# A nanobody against an AsnC family regulator

The target was an AsnC family transcriptional regulator from Roseobacteraceae, possibly a single domain of it.

Target sequence: MTTCVFIQIRCKPGTTYRVAEEIALKEIHSELHSTSGEYDLLMKLYVPSGEDVGKYINDRLLDIPEIERTLTTLTFKAF

Starting nanobody, numbered sequentially along the chain: QVKLQESGGGLVQPGGSLRLSCASSVPLSSLDNVGWYRQAPGKQRELVAGIDSEGTTTYADSVKGRFTISRDDAKNTVFLQMNSLTTEDTAVYYCNAIKEENGEMTRYWGQGTQVTVSS

The predicted pose of the binder on its target:
Amino acid sequence: MTTCVFIQIRCKPGTTYRVAEEIALKEIHSELHSTSGEYDLLMKLYVPSGEDVGKYINDRLLDIPEIERTLTTLTFKAF
Amino acid sequence: QVKLQESGGGLVQPGGSLRLSCASSVPLSSLDNVGWYRQAPGKQRELVAGIDSEGTTTYADSVKGRFTISRDDAKNTVFLQMNSLTTEDTAVYYCNAIKEENGEMTRYWGQGTQVTVSS
């Protein structure tokens, strides 16, 4: 079973589309959207069973230095 | 907040070595990752090496076998040993840390230290 998570991503100003392109190349997300407000991108992805969610995400986003902050929201059930 | 201070940069001849230090204002155990990025003039900042809280290291392909990252938790300091330097290693080197709390990840940067490899 996989865990669905949503990640809000704050990027260095002016870099949002470049960050989005870098994430797309990793082919890990099911959805990626630009957003208004304090964060710049919203990513939906599925974390494989048995993985540490925080580590899984950080291992895949760490090499994108323009990502300044993320906020991960775990989900429990889809309706 | 996390403050990071780099030191150890300078001018070195090709084939030489330098050791960079990054001192942290907080215990290294409270950081999820500490590492080094570099930026040459006109280029984007790129990952050089990183070390996580469990001691697992990562390296850019261009530095594997020449650079070694290590940590000293008692001194709250991360080191980058750079050997067999070439002119292509010339850049500003930045310490970077990742801290996660309550599902929020924040990235912190030092001010950078210049490394110049020139004959």

All structures and changes in binding described here were computed, not measured.

## CDR3 and the target strand

The first variant combined D52→S in CDR2 with M105→I and R107→Y in CDR3. D52 had formed a salt bridge with target K55, while M105 lay against target T70 and paired with its backbone. R107 had paired with the backbone of target E68, touched P65 and hydrogen-bonded to the backbone of L62, I64 and I67.

Predicted binding was weaker than for the parent sequence, the best design so far. The CDR3 backbone pairing survived, and the tyrosine hydrogen-bonded to target N58 and T70. However, the salt bridge and arginine's side-chain bonds were gone, and either loss could have contributed.

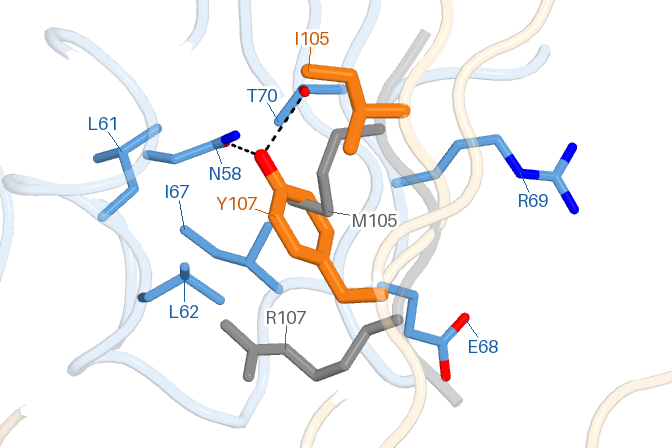
R107→Y and M105→I near target N58, L62, E68 and T70, with old side chains gray, new ones orange and target residues blue. The close-ups each come from a single predicted structure, whose polar contacts are dashed; the text goes by what most predictions agree on, which may be fewer bonds.

Next came N33→S, M105→N and R107→K. N33, in CDR1, had rested on target L62, while the other two held the target around T70 and E68. Together they greatly weakened the predicted interaction, and no reliable bound structure emerged. Lysine keeps the charge but lacks arginine's broad array of hydrogen-bond donors, though its effect was not isolated.

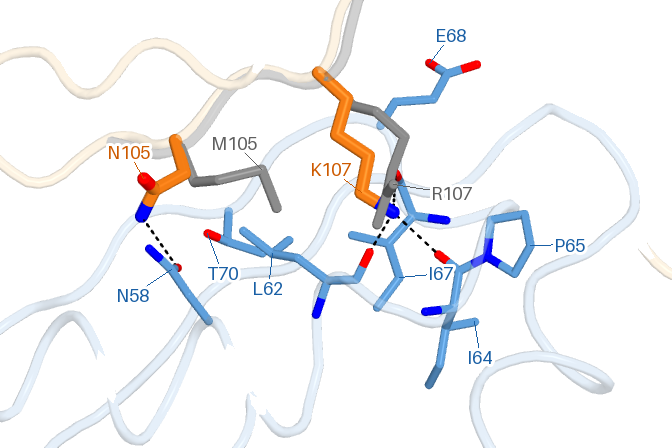
R107→K and M105→N near target L62, I64, I67, E68 and T70.

R107→V alone replaced the side chain that reached the target backbone from L62 to I67. Our model estimated that it sharply diminished binding, and again the complex could not be placed with confidence. Valine is short and nonpolar, so it probably left those backbone carbonyls without a partner.

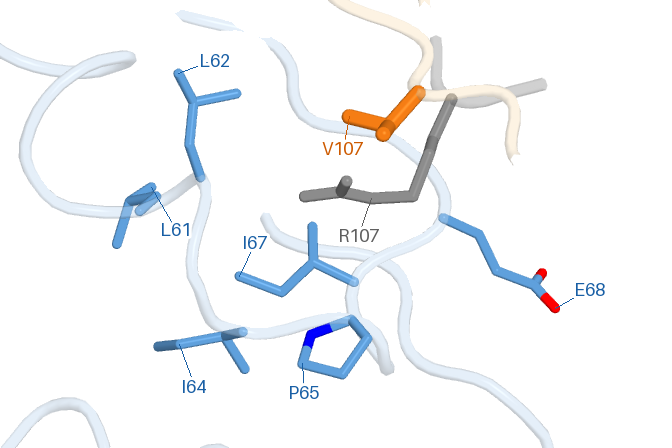
R107→V beside target L62, I64, P65, I67 and E68.

M105→W put a large ring where methionine had lain against target T70. This was predicted to make an inferior binder. The tryptophan touched target N58, I67 and T70 and hydrogen-bonded to N58 and T70, but binder E100 lost its own bond to N58. The extra contacts may not have repaid the cost of fitting the ring.

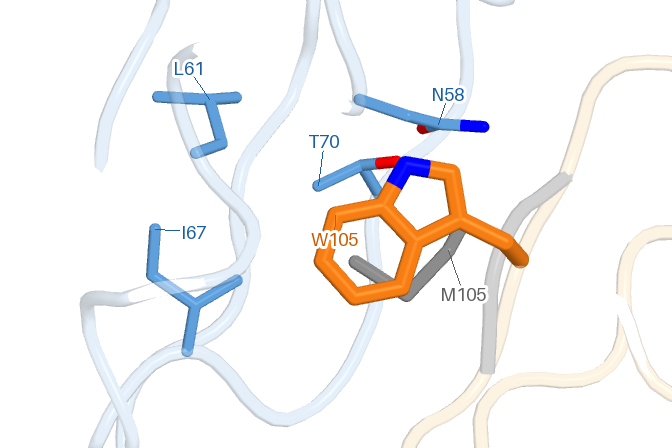
M105→W among target N58, L61, I67 and T70.

T106→I changed a CDR3 residue that had only grazed target E68 and R69. Binding was predicted to be stronger than for the parent sequence, so the mutation was carried forward. Isoleucine settled against target R69, although binder D52 lost its salt bridge. Like threonine, isoleucine is β-branched and suits a strand, and its larger nonpolar surface probably covered the arginine's hydrocarbon stem better.

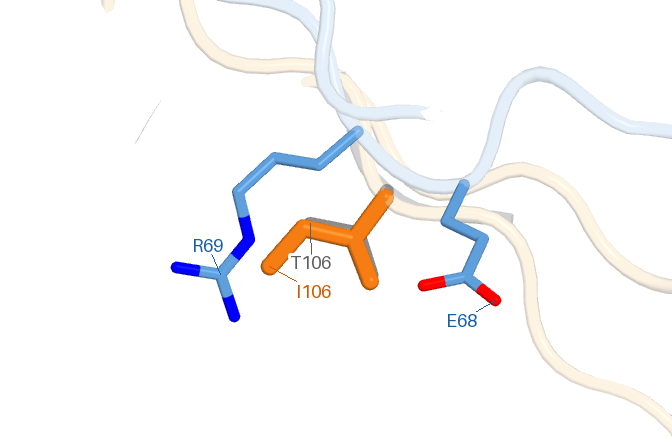
T106→I next to target E68 and R69.

On this new parent, R107→L swapped the arginine bonded to the target's loop backbone for a leucine. The predicted interaction became much weaker, with no dependable binding arrangement. Leucine is longer than valine but no more able to donate side-chain hydrogen bonds, which pointed to a need for polar chemistry.

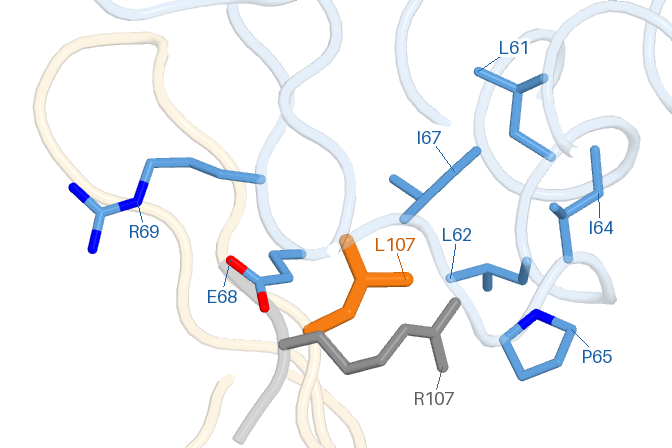
R107→L beside target L62, I64, P65, I67 and E68.

G103→L added a side chain to a CDR3 residue that had met target T72 only backbone to backbone. Our model estimated that this boosted binding, and it joined the parent sequence. Leucine preserved the backbone bond and nestled against target T72 and L74, probably burying surface that glycine had left open.

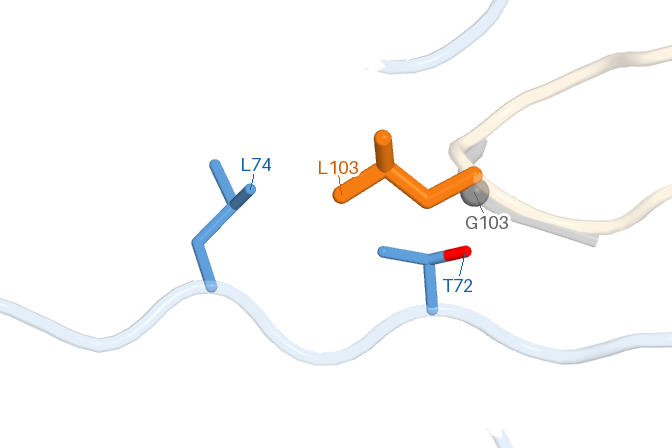
G103→L beside target T72 and L74.

## The target helix at N58 and the adjoining loop

The next variant carried E54→G, E100→I and M105→W. Binder E54, in CDR2, had no lasting target contact, E100 in CDR3 had hydrogen-bonded to target N58, and M105 had rested on T70. The result was predicted to be a roughly equivalent binder, so the parent stayed. I100 leaned on target G54 and N58, while the tryptophan bonded to N58 and spread over I67, R69 and T70. The isoleucine may have offset the ring's cost.

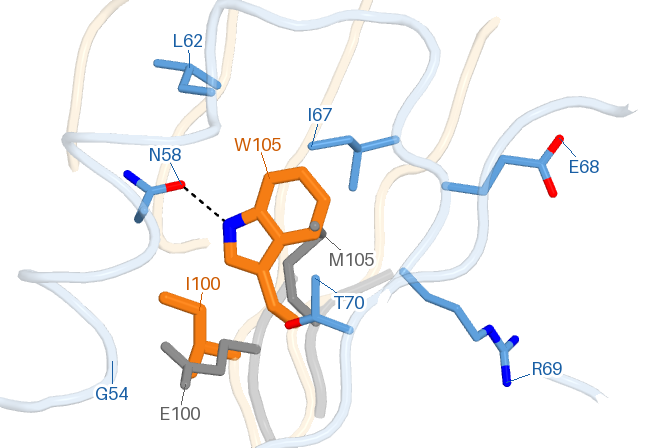
M105→W and E100→I near target G54, N58, I67, R69 and T70.

M105→W was then tried alone on the same parent, again replacing methionine's contact with target T70. Predicted binding fell below that of the parent sequence. The ring touched target L61, I67 and T70, and binder E100 once more lost its bond to N58, suggesting that the two side chains got in each other's way.

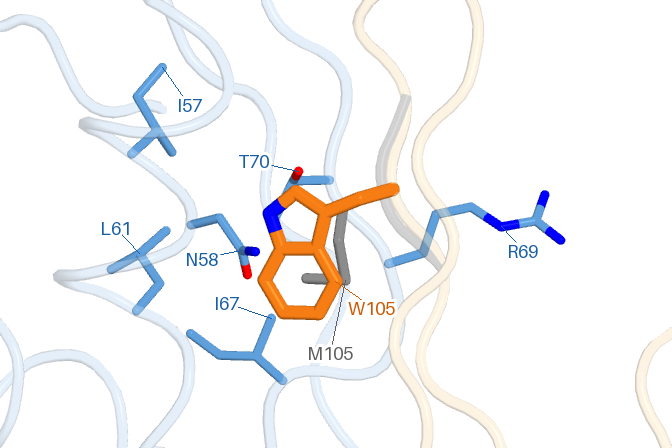
M105→W near target N58, L61, I67 and T70.

Another variant paired M105→W, at the contact with target T70, with S30→I and D32→N, two CDR1 positions that had no steady hold on the target. The combination weakened the predicted interaction. I30 found no partner, N32 only brushed target N58, and the tryptophan bonded to N58 and T70. Binder E100 kept its bond this time, so losing that bond was probably not the whole problem with tryptophan.

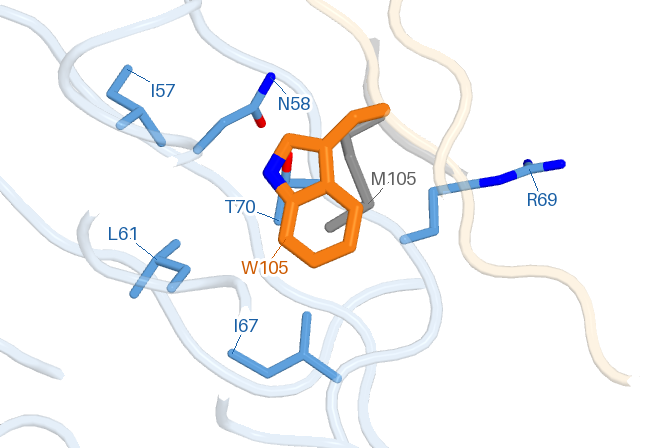
M105→W surrounded by target I57, N58, L61, I67 and T70.

R107→M replaced the arginine, now bonded to the backbone of target L62, I64, P65 and I67, with a flexible, uncharged chain. Our model estimated that it diminished binding. Methionine kept the backbone pairing with target E68 and touched L62, but made no side-chain hydrogen bonds. Elsewhere, binder D52 regained its salt bridge, and framework R45 met target P65 while approaching the like-charged K12. Length alone seemed unable to replace arginine's polar tip.

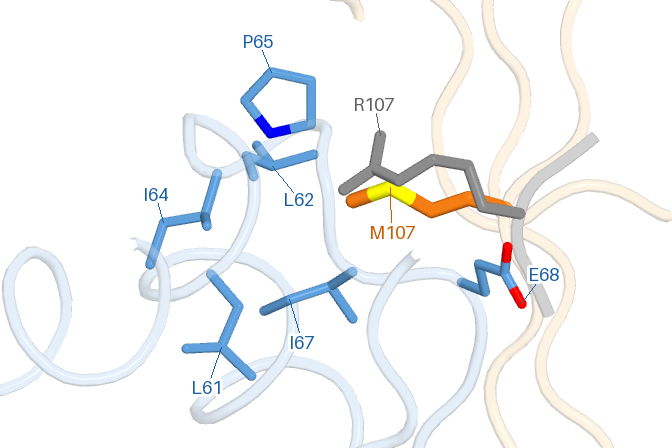
R107→M beside target L62, I64, P65, I67 and E68.

E100→N shortened and neutralized the side chain that hydrogen-bonded to target N58. The model expected an equivalent binder, and the mutation was not kept. Asparagine bonded to the same residue, suggesting that this contact did not need a negative charge.

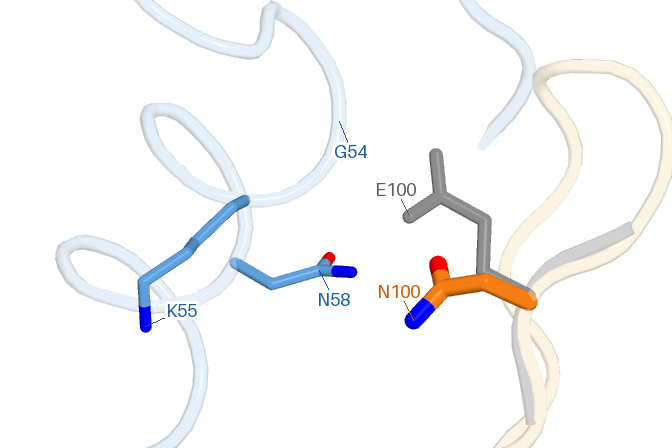
E100→N near target G54, K55 and N58.

E100→I, E101→R and M105→W followed, all in CDR3. E100 had bonded to target N58 and M105 had lain on T70, while E101 had no regular partner. Predicted binding was about level with the parent sequence, which was retained. R101 made no lasting contact, I100 covered target G54 and N58, and the tryptophan bonded to N58. Both variants pairing I100 with W105 had broken even, supporting the idea that isoleucine compensated for the ring.

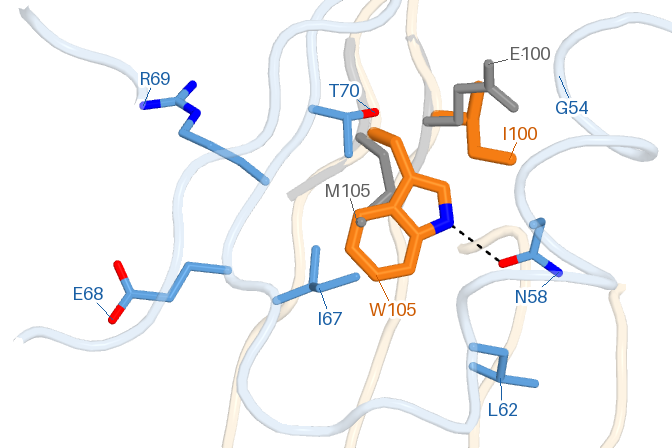
M105→W and E100→I beside target G54, N58, I67, R69 and T70.

R107→N put a short polar side chain in place of the arginine that spanned the target backbone from L62 to I67. It greatly weakened the predicted interaction. Asparagine kept the pairing with target E68, but its side chain bonded only to the I67 backbone, and binder E100 let go of N58. The site apparently needed reach as well as hydrogen-bond donors.

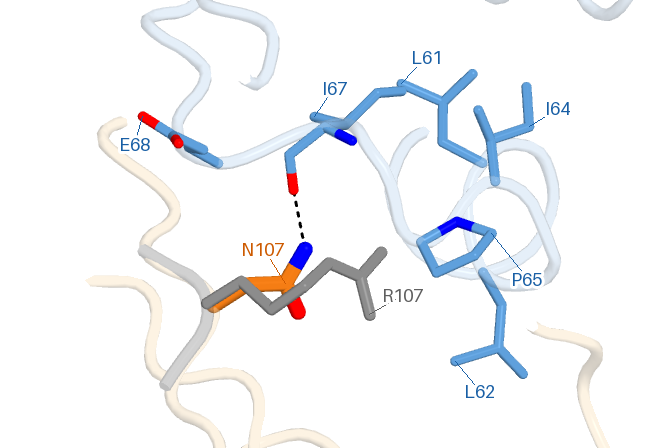
R107→N beside target L62, I64, P65, I67 and E68.

## CDR2 and the CDR3 turn

T56→V changed a CDR2 residue with no steady target contact. Our model estimated that binding was essentially unchanged, and the parent stayed. Valine did not engage the target either, which probably explains why trading a hydroxyl for a methyl mattered so little.

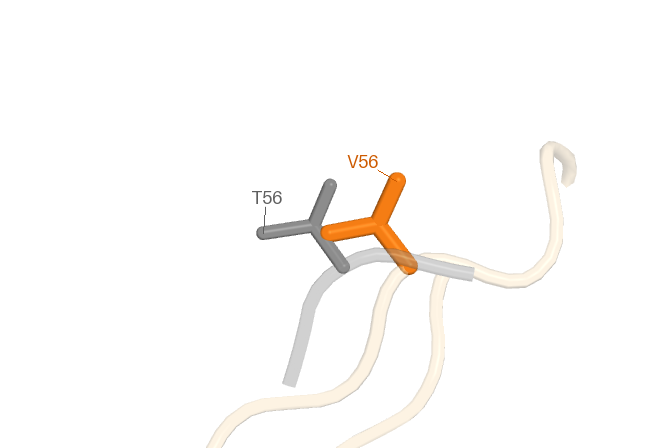
T56→V, with no target residue close enough to be drawn.

The next variant combined E100→L, L103→N and M105→D. E100 had bonded to target N58, L103 had rested on T72 and L74, and M105 had lain against T70. This was predicted to be a superior binder, and it became the parent sequence.

D105 now bonded to target N58, while L100 had no steady contact. The backbone pairing with target T70 and T72 held, and framework R45 and L47 gained contacts along L62, D63 and P65, although binder R107 gave up some of its own. Aspartate may have been a better-placed partner for N58, and asparagine often suits tight turns, but no single mutation can take the credit.

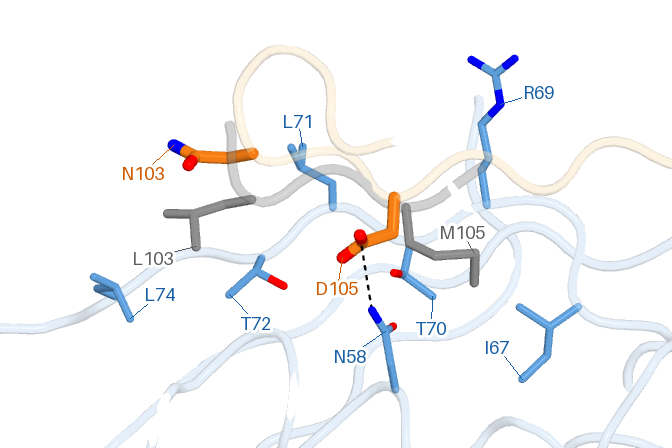
M105→D and L103→N near target N58, T70, T72 and L74.

D105→W replaced the aspartate that had bonded to target N58. Predicted binding was far weaker than for the parent sequence. The ring pressed against target I57 and N58 without that hydrogen bond, and binder R45 and L47 lost their contacts, though I98 and R107 gained some. A small polar residue seemed to fit here much better than a bulky one.

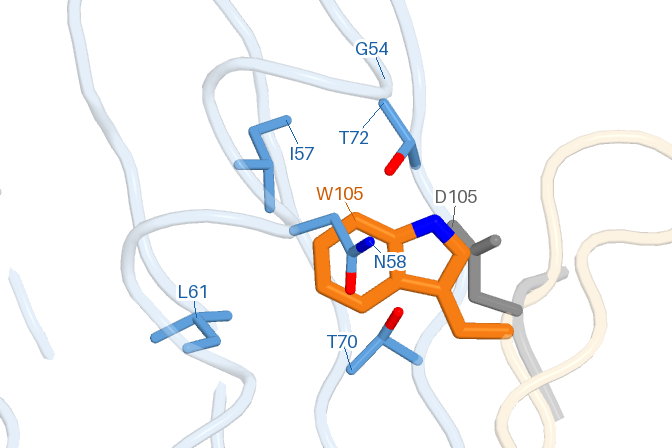
D105→W near target I57, N58, L61 and T70.

D32→S, D52→T and N103→D came together. D32 had skimmed target N58, D52 had formed the salt bridge with K55, and N103 had paired with the T72 backbone. The trio weakened the predicted interaction. S32 remained marginal, T52 lost touch with the target, and D103 only grazed T70, L71 and T72. Losing the salt bridge, the backbone bond or both could account for the drop.

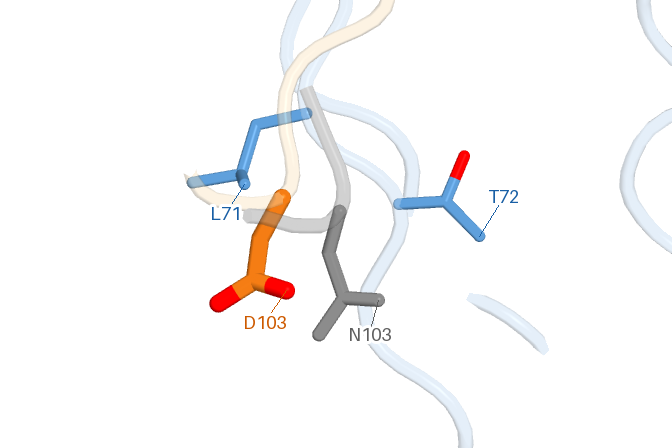
N103→D next to target L71 and T72.

Another variant combined T58→I, D105→M and I106→L. Binder T58, in CDR2, had lightly touched target L62, D105 had bonded to target N58, and I106 had rested on R69. Our model estimated that binding was greatly diminished, so the parent stood.

Binder I58 remained peripheral and L106 still touched target R69. M105 lay on R69 and T70 but no longer bonded to N58. Binder E104 also lost a hydrogen bond to target Y39, and R107 lost one to L61. The missing N58 bond echoed D105→W, although the loss of β-branching at 106 may also have mattered.

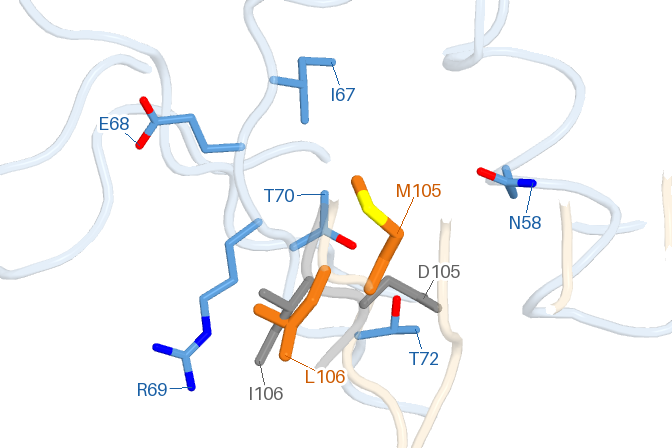
D105→M and I106→L near target N58, E68, R69 and T70.

## The finished interface

The best design differed from the start by E100→L, G103→N, M105→D and T106→I. It was predicted to bind far better, with a confidently modelled interface.

Final sequence: QVKLQESGGGLVQPGGSLRLSCASSVPLSSLDNVGWYRQAPGKQRELVAGIDSEGTTTYADSVKGRFTISRDDAKNTVFLQMNSLTTEDTAVYYCNAIKLENNEDIRYWGQGTQVTVSS

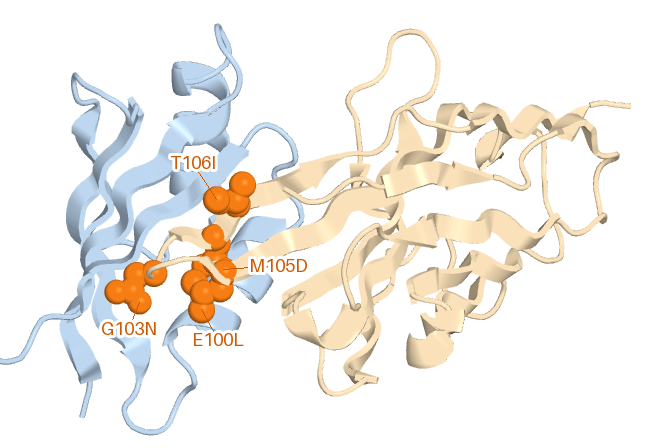
The final complex, with the target pale blue, the binder pale orange and side chains that differ from the start shown as orange spheres.

## What this target wants

The predictions favored a CDR3 running alongside the target strand, with binder positions 103, 105 and 107 pairing with the backbone of target T72, T70 and E68. Position 107 wanted arginine, whose long side chain could hydrogen-bond to the target backbone around L61 to I67. Position 106 favored isoleucine against target R69. Position 103 did better with leucine than glycine, and accepted asparagine in the best combination. With L100 and N103 present, position 105 favored a small polar partner for target N58, supplied by aspartate.

Around this core, the modelled interface used binder E104 against target R69 and Y39, and binder D52 against K55. Binder N33, Y37, R45, L47 and W109 covered the target patch from L62 to P65. Most of these supporting positions were never varied.

The predictions argued against replacing R107, putting tryptophan at 105, or giving up the N58 bond once D105 provided it. Combinations that removed D52 also fared worse, though its role was never isolated. Outlying positions such as 56 appeared to offer little.